The target was a DUF4399 domain-containing protein from Verrucomicrobiota.

Target sequence: MKRTLLAATALLCSVALAPAQDDKPEPPDPLNTPSPKGARAYIIGLRDGRTVKSPVTIRFGLKKMGVCPAGLFLPDTGHHHLLINMDASELDPKAPIPTIENKCLHYGKGQTEVTLDLPKGTHTLQLAFANFAHMLHKPAVISKKITITVE

Starting minibinder sequence: QYIGLAIWFDSEEELLKFLEEVLENFEVEEVKESYDKEREVRKIRLKLPGNVDVNGYIGENFFFVFIVIDLN

Predicted complex (target, then binder):
């Protein structure tokens, strides 16, 4: 038996002590995960139109949901992706959010901030929050897109 | 209440090998296959004792298993 399968099964089984209920919800669908009303991502402390120096620290804010490592399902949780010079509308909501060097960064350990070396010039930044399977929630939990200038 | 774990694979073949290991090493009570036409995803569900499901998801360019436990 593979150690990964055995360890995952044993861990999950050891927590399954809750009593049965007469009426239970449907199991979560990795391809169709709802977000709570009012859930939003936002960039903390870095406002649209700011001029900054590199390296730039970008802090990930979140309302009404919790941060969890990728791959682990808990209700109302997920993890951040950072879009640089890219818009969330370019994401295919039926597919996992891609990892694209310098453009779509994945924070699957549940990181809540990053410090980046950005070249001089104008950059857009936007957060996209993903479920345990790297997909957008429904409705999508994304931030406003901001523009910064690195000098 | 549910909890779960997603495990990613590089191919359908590797995912299916994982499901075969589950079938070989656990008492699987039910096997069900379906196709989600809207999402273009083939689904394979292995029902295990203890309210545990091992669910395979096979898309065009993504392959993962979602192991889920009903804590009720």

All structures and outcomes here were computed, and none has been checked by experiment.

The first trial, Y57A/D70N, was predicted to be harmful. In the starting design, Tyr57 on the binder's fourth strand lay against the target's Pro30 and Leu31, and Asp70 on the fifth formed a salt bridge with the target's Lys24. Alanine removed the ring and asparagine the charge. The variant could not be placed reliably on the target, and either loss may have been responsible.

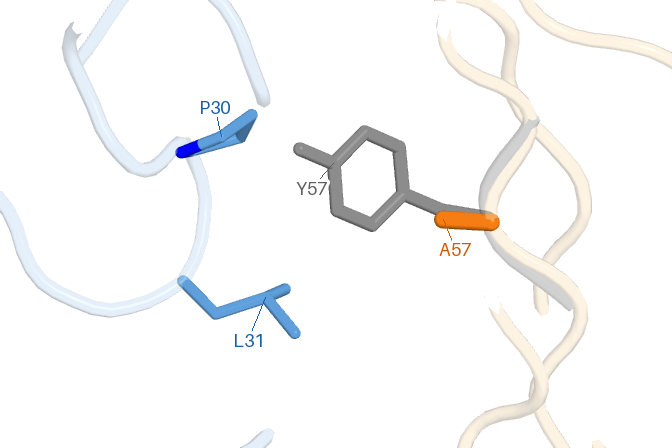
Y57A beside the target's Pro30 and Leu31, with the old side chain in gray, the new one in orange and target residues in blue. Dashes in these pictures mark polar contacts in a single prediction; the text counts only contacts that most of the models share.

F18Y left computed binding about the same. Phe18, in the binder's helix, had no lasting contact with the target. Tyrosine met Leu5 and hydrogen-bonded to Thr9 near the target's N-terminus, but these additions brought no evident benefit, and the starting design remained the parent.

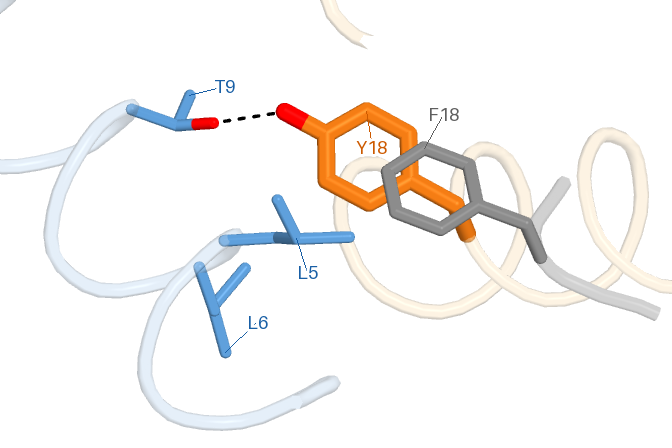
F18Y with the target's Leu5, Leu6 and Thr9.

Y2F/V54I was predicted to be harmless but no help, and was not kept. Tyr2, on the binder's first strand, lay along the target's Pro25, Glu26, Pro27 and Pro28 and hydrogen-bonded to the Pro25 backbone. Phenylalanine gave up that bond, kept the packing and reached the target's Phe73 in a shifted pose, suggesting that the hydroxyl was dispensable. Binder position 54 made no stable contact with either side chain.

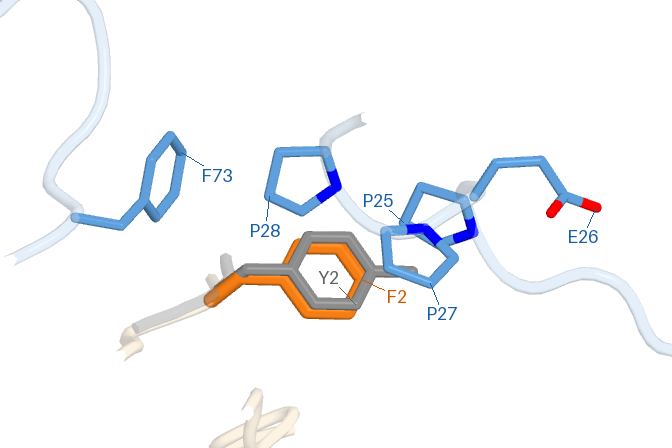
Y2F along the target's Pro25 to Pro28 and Phe73.

With Y2E/L5G/R39E, computed binding fell sharply, and no dependable pose emerged. Glutamate replaced the binder ring that had covered the target's prolines. The binder's Leu5 had only grazed the target's Gly71, but glycine could have loosened the first strand. The binder's Arg39 had rested on the target's Leu31 close to Lys138, and any relief of that charge repulsion was not enough to rescue the combination.

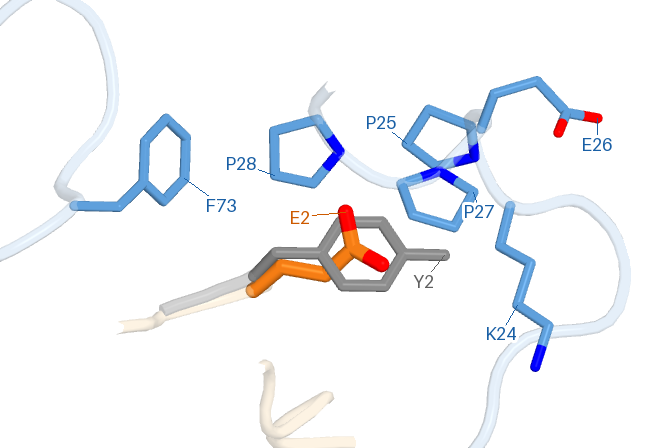
Y2E near the target's Lys24 to Pro28 and Phe73.

Y2F/R39Y/Y57H was predicted to be helpful and became the parent. The binder's Phe2 again reached the target's Phe73, and His57 retained tyrosine's contacts with the target's Pro30 and Leu31. In a binder loop, Tyr39 kept arginine's packing on the target's Leu31, hydrogen-bonded to its backbone and extended to Lys94 and Met135. It also replaced the repulsion from the target's Lys138 with a hydrogen bond. Elsewhere, the binder's Lys43 paired with the target's Asp29, although the binder's Asp36 came near that same acid. Tyr39 was a plausible source of the gain, but it was not tested alone.

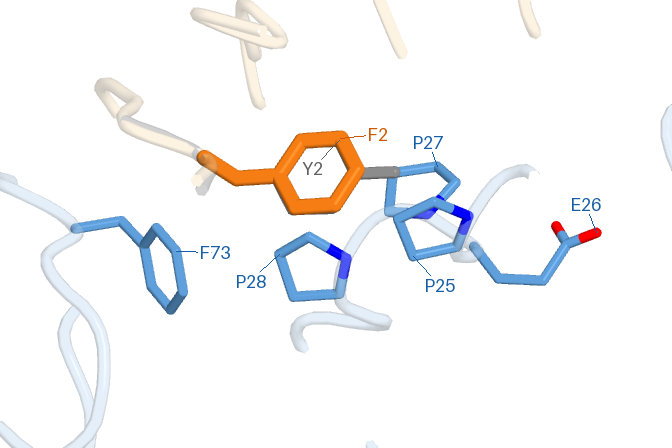
Y2F against the target's Pro25 to Pro28 and Phe73.

Computed binding rose with W8F/N72H, and both mutations were carried forward. In the parent, Trp8 on the binder's first strand touched the target's Ala133 and His134. Phenylalanine held both and also met Pro96 as the pose adjusted, so the smaller ring may have fitted more easily. The binder's terminal residue 72 had no persistent contact before or after, though its contribution could not be separated.

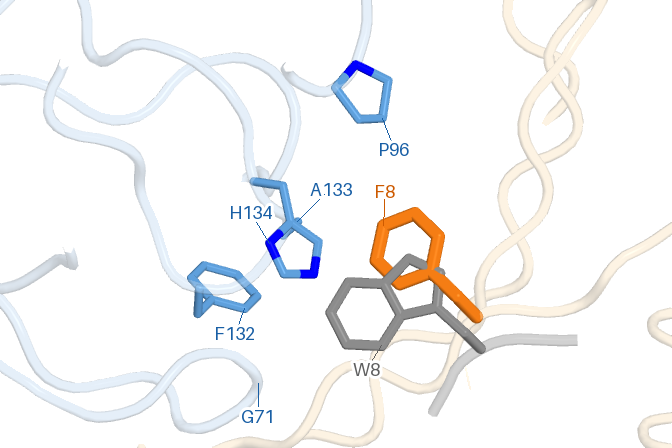
W8F among the target's Pro96, Phe132, Ala133 and His134.

F2Y/L5N/F66V was predicted to be very harmful. The binder's Tyr2 recovered its bond to the target's Pro25 backbone, and Asn5, like leucine, merely brushed the target's Gly71. On the binder's fifth strand, Phe66 had bridged the target's Pro28, Pro30, Phe73 and Phe132, whereas valine reached only Pro30 and Phe132 in an altered pose. Since tyrosine had been tolerated at position 2, the likelier causes were this lost hydrophobic packing or asparagine's poor suitability for a strand.

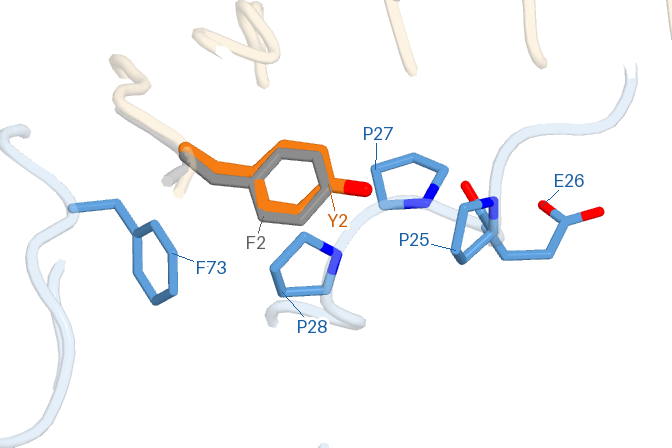
F2Y beside the target's Pro25 to Pro28 and Phe73.

F2L/Y39E sent computed binding far down, leaving no trustworthy model of the complex. Leucine lacked the flat face that the binder's Phe2 had offered the target's prolines. Glutamate removed the ring with which the binder's Tyr39 had covered the target's Leu31, Lys94 and Met135. Despite the nearby target lysines, an acid at position 39 had again appeared in a much poorer variant, though never alone.

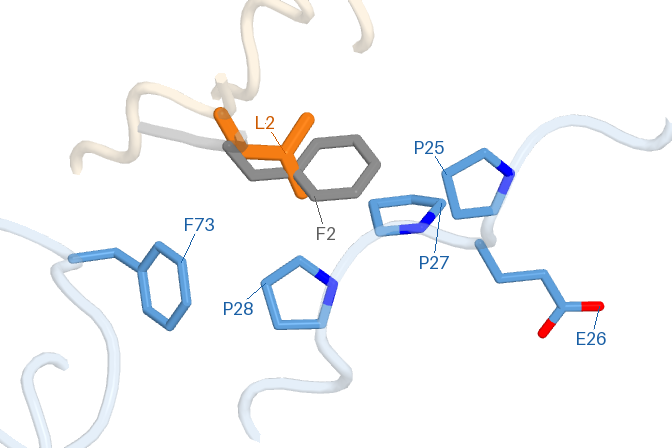
F2L near the target's Pro25 to Pro28 and Phe73.

The next trial, E38K/N51G, made little difference to computed binding and was set aside. The binder's loop residue 38 hydrogen-bonded to the target's Lys94 through its own backbone, which probably explained why the bond survived a charge reversal. Binder position 51, in another loop, had no regular contact as asparagine or glycine.

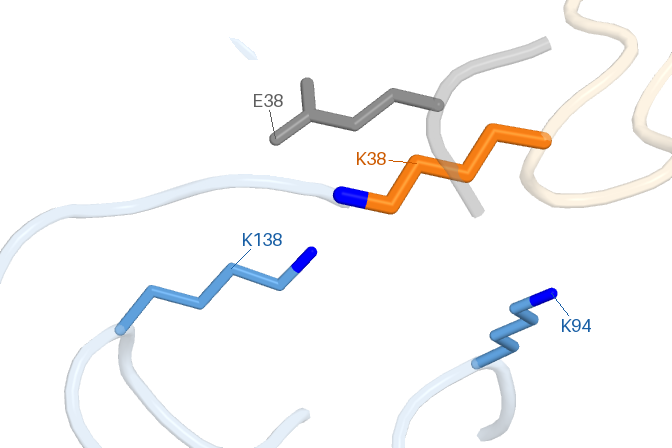
E38K with the target's Lys94 and Lys138.

F18Y/N51G was predicted to be neutral, so the parent stood. The binder's Tyr18 once more reached the target's Leu5 and Thr9, while Gly51 just skimmed the target's Ala20. Extra contacts with the target's N-terminal segment again seemed to count for little.

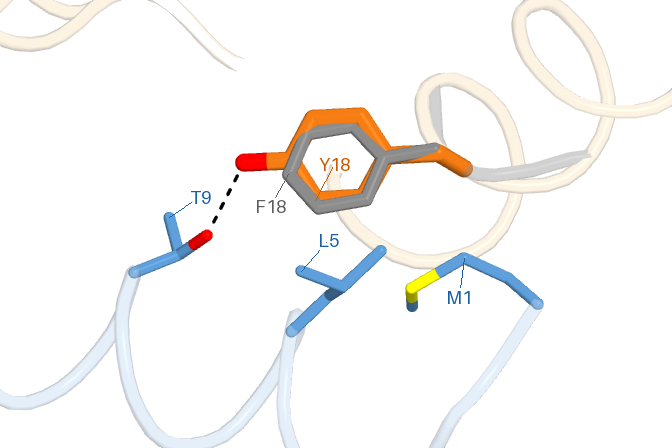
F18Y near the target's Met1, Leu5 and Thr9.

On its own, V54I was predicted to be harmless, with no gain to carry forward. Neither valine nor isoleucine at this fourth-strand binder position engaged the target consistently, and both β-branched residues suit a strand.

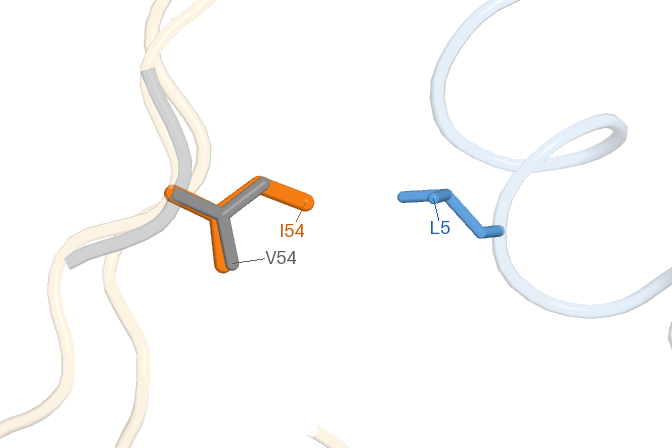
V54I with the target's Leu5.

For I3M/K43W/V68I, computed binding dropped steeply and the pose became uncertain. The binder's Ile3 had lightly touched the target's Phe73 and Leu74, and its Val68 had been at the edge of Pro27 and Pro28. The clearest chemical loss was on the binder's third strand, where tryptophan could not reproduce the salt bridge from Lys43 to the target's Asp29. Its bulk, or either accompanying mutation, may also have mattered.

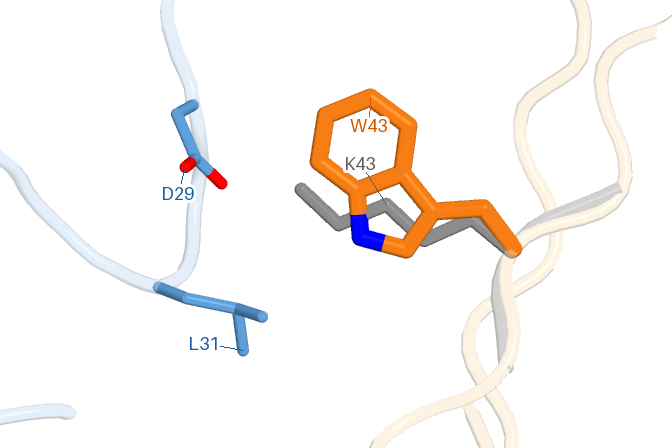
K43W beside the target's Asp29 and Leu31.

F8P/Y39R was predicted to be strongly harmful. Proline lost the hold of the binder's Phe8 on the target's Pro96, Ala133 and His134, and the pose moved. Lacking a backbone NH, it may also have disturbed the first strand. The binder's Arg39 kept the target's Leu31 and Lys94 and hydrogen-bonded to Asn32, but it lost Met135 and put a positive charge back beside Lys138.

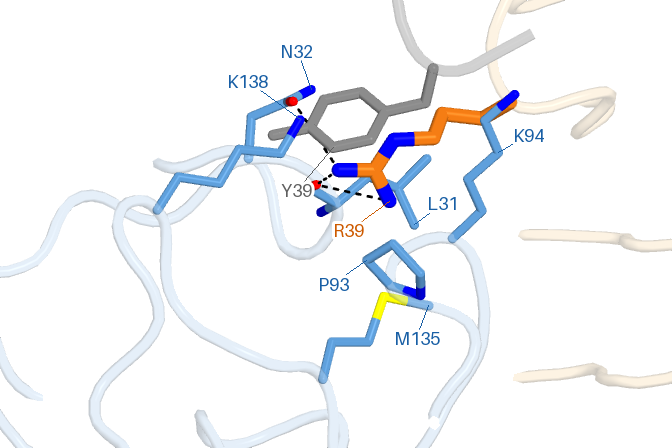
Y39R among the target's Leu31, Asn32, Lys94, Met135 and Lys138.

A large fall in computed binding followed F2T/L5Y/F66H. The binder's Thr2 retained only a slight touch on the target's Pro25, and the more polar His66 lost the target's Phe73 while keeping Pro28, Pro30 and Phe132. The binder's Tyr5 settled against the target's Gly71 in the displaced pose. That contact apparently could not make up for removing both phenylalanines from around the target's Pro28 and Phe73.

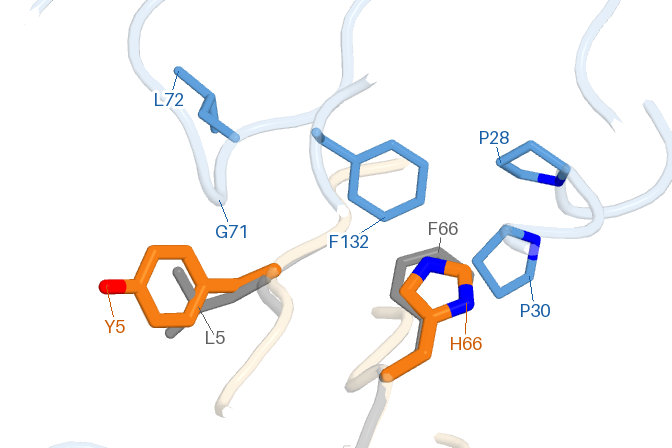
F66H and L5Y with the target's Pro28, Pro30, Gly71, Leu72 and Phe132.

E38S/V41I lowered computed binding. The binder's Ser38 preserved the backbone bond to the target's Lys94, and Ile41 on the third strand touched the target's Leu31 as valine had. The binder's Phe64, however, lost its own contact with Leu31. The extra methyl group may have crowded that site, but the contacts gave no clear explanation.

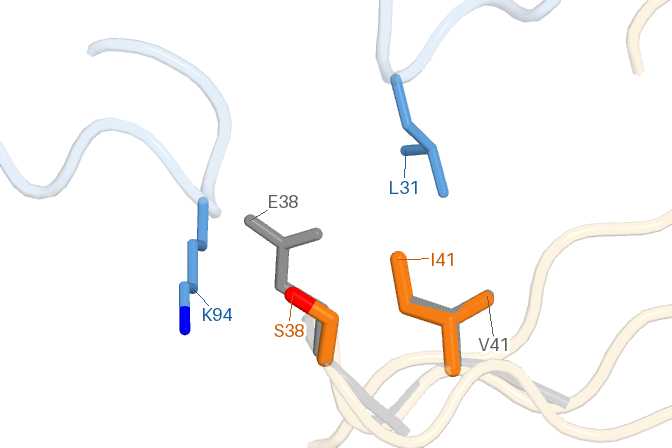
E38S and V41I beside the target's Leu31 and Lys94.

F2L/F62M/F66M was predicted to do substantial harm. The binder's Leu2 held only the target's Pro28, and Met66 lost the target's Pro30. In a binder loop, Phe62 had lain on the target's Ala95 and Pro96, while methionine met Leu31, Pro96 and Met135. As the pose changed, the binder's Phe8 also left Pro96. All the replacements were hydrophobic, suggesting that this proline-rich surface needed the shape of aromatic rings at one or more of these positions.

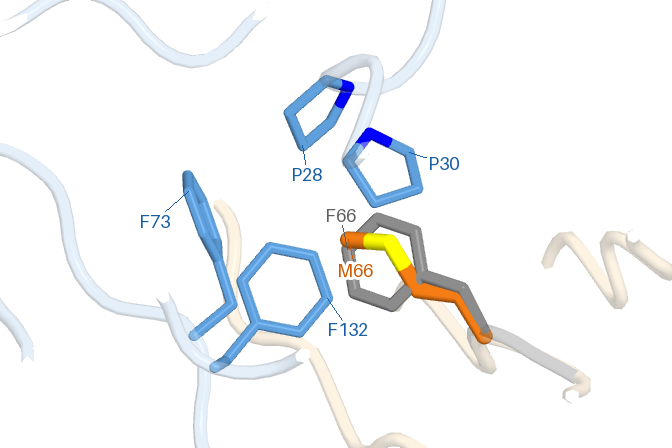
F66M with the target's Pro28, Pro30, Phe73 and Phe132.

N55I alone raised computed binding and gave a new parent. Asn55, on the binder's fourth strand, had no steady partner, and isoleucine only grazed the target's Pro27. The pose shifted, however, so that the binder's Arg45 formed a salt bridge with the target's Glu26 and lay against Pro27, while the binder's Asp36 met the target's Leu31. The benefit was probably indirect, with a strand-favoring residue helping to seat its neighbors.

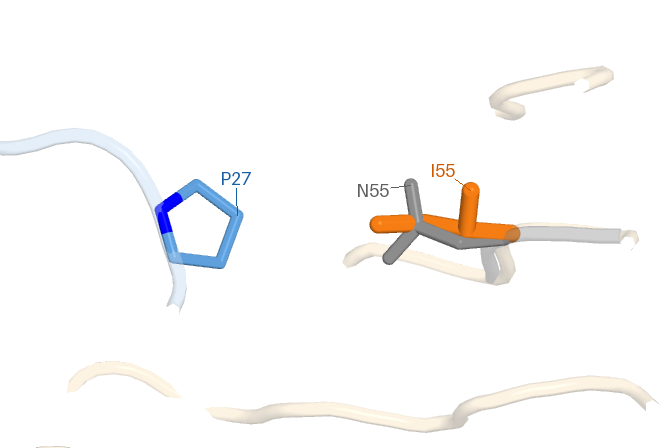
N55I beside the target's Pro27.

E38W/H57W was predicted to be severely harmful and was dropped. The binder's Trp38 packed against the target's Lys94 in place of the backbone hydrogen bond, and Trp57 touched the target's Pro30 and Leu31 as histidine had. In the rearranged complex, the binder's Phe8 lost the target's Pro96 and its Asp36 lost Leu31. One or both bulky rings may have pushed the binder out of its better fit.

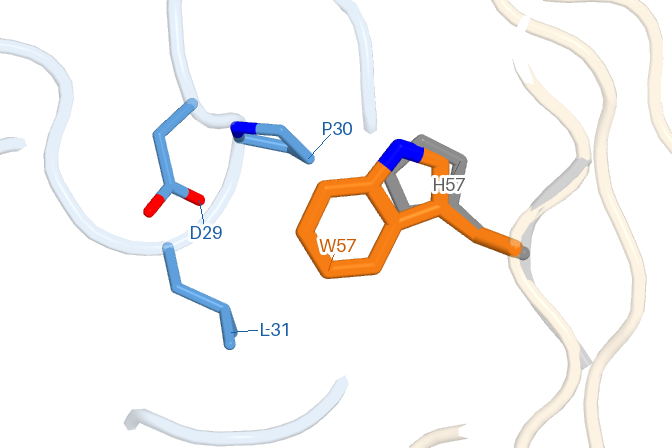
H57W near the target's Asp29, Pro30 and Leu31.

The best design was therefore the parent produced by N55I, carrying Y2F/W8F/R39Y/N55I/Y57H/N72H. Its computed binding was far better than that of the starting design, and its interface was modelled with confidence.

Final sequence: QFIGLAIFFDSEEELLKFLEEVLENFEVEEVKESYDKEYEVRKIRLKLPGNVDVIGHIGENFFFVFIVIDLH

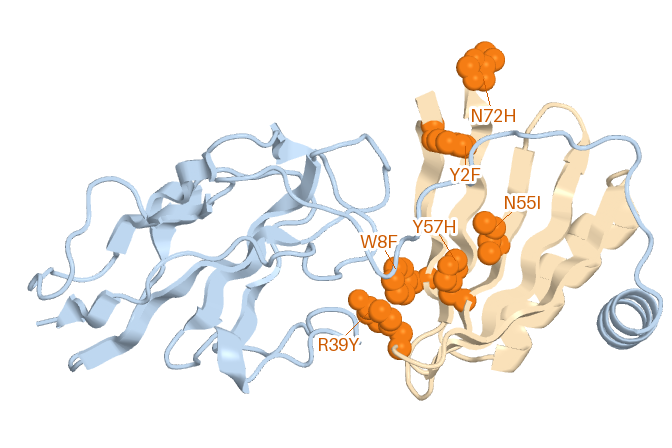
The final complex, with the target in pale blue, the binder in pale orange and side chains that differ from the start as orange spheres.

Against this target, the predictions favored a β-strand paired with the target's backbone and surrounded by aromatic side chains. The binder's Gly4 and Ala6 made the backbone bonds to the target's Phe73 and Gly71. Phenylalanine or tyrosine at binder position 2 covered the target's Pro25 to Pro28, and the binder's Phe66 joined that stretch to Pro30, Phe73 and Phe132. The binder's Phe8 and Phe62 met the target's Pro96, while its Tyr39, Val41, His57 and Phe64 gathered around the target's Leu31. Basic residues at binder positions 43 and 45 complemented the target's Asp29 and Glu26, and isoleucine was preferred to asparagine at binder position 55.

The predictions argued against non-aromatic residues at binder positions 2, 62 and 66, a charge at 39, proline at 8, alanine at 57 and tryptophan at 38, 43 or 57. These warnings all came from combined mutations, so each was less certain individually. Added contacts with the target's N-terminal helix brought no predicted gain, and the better designs were those that refined the fit to its proline-rich loops.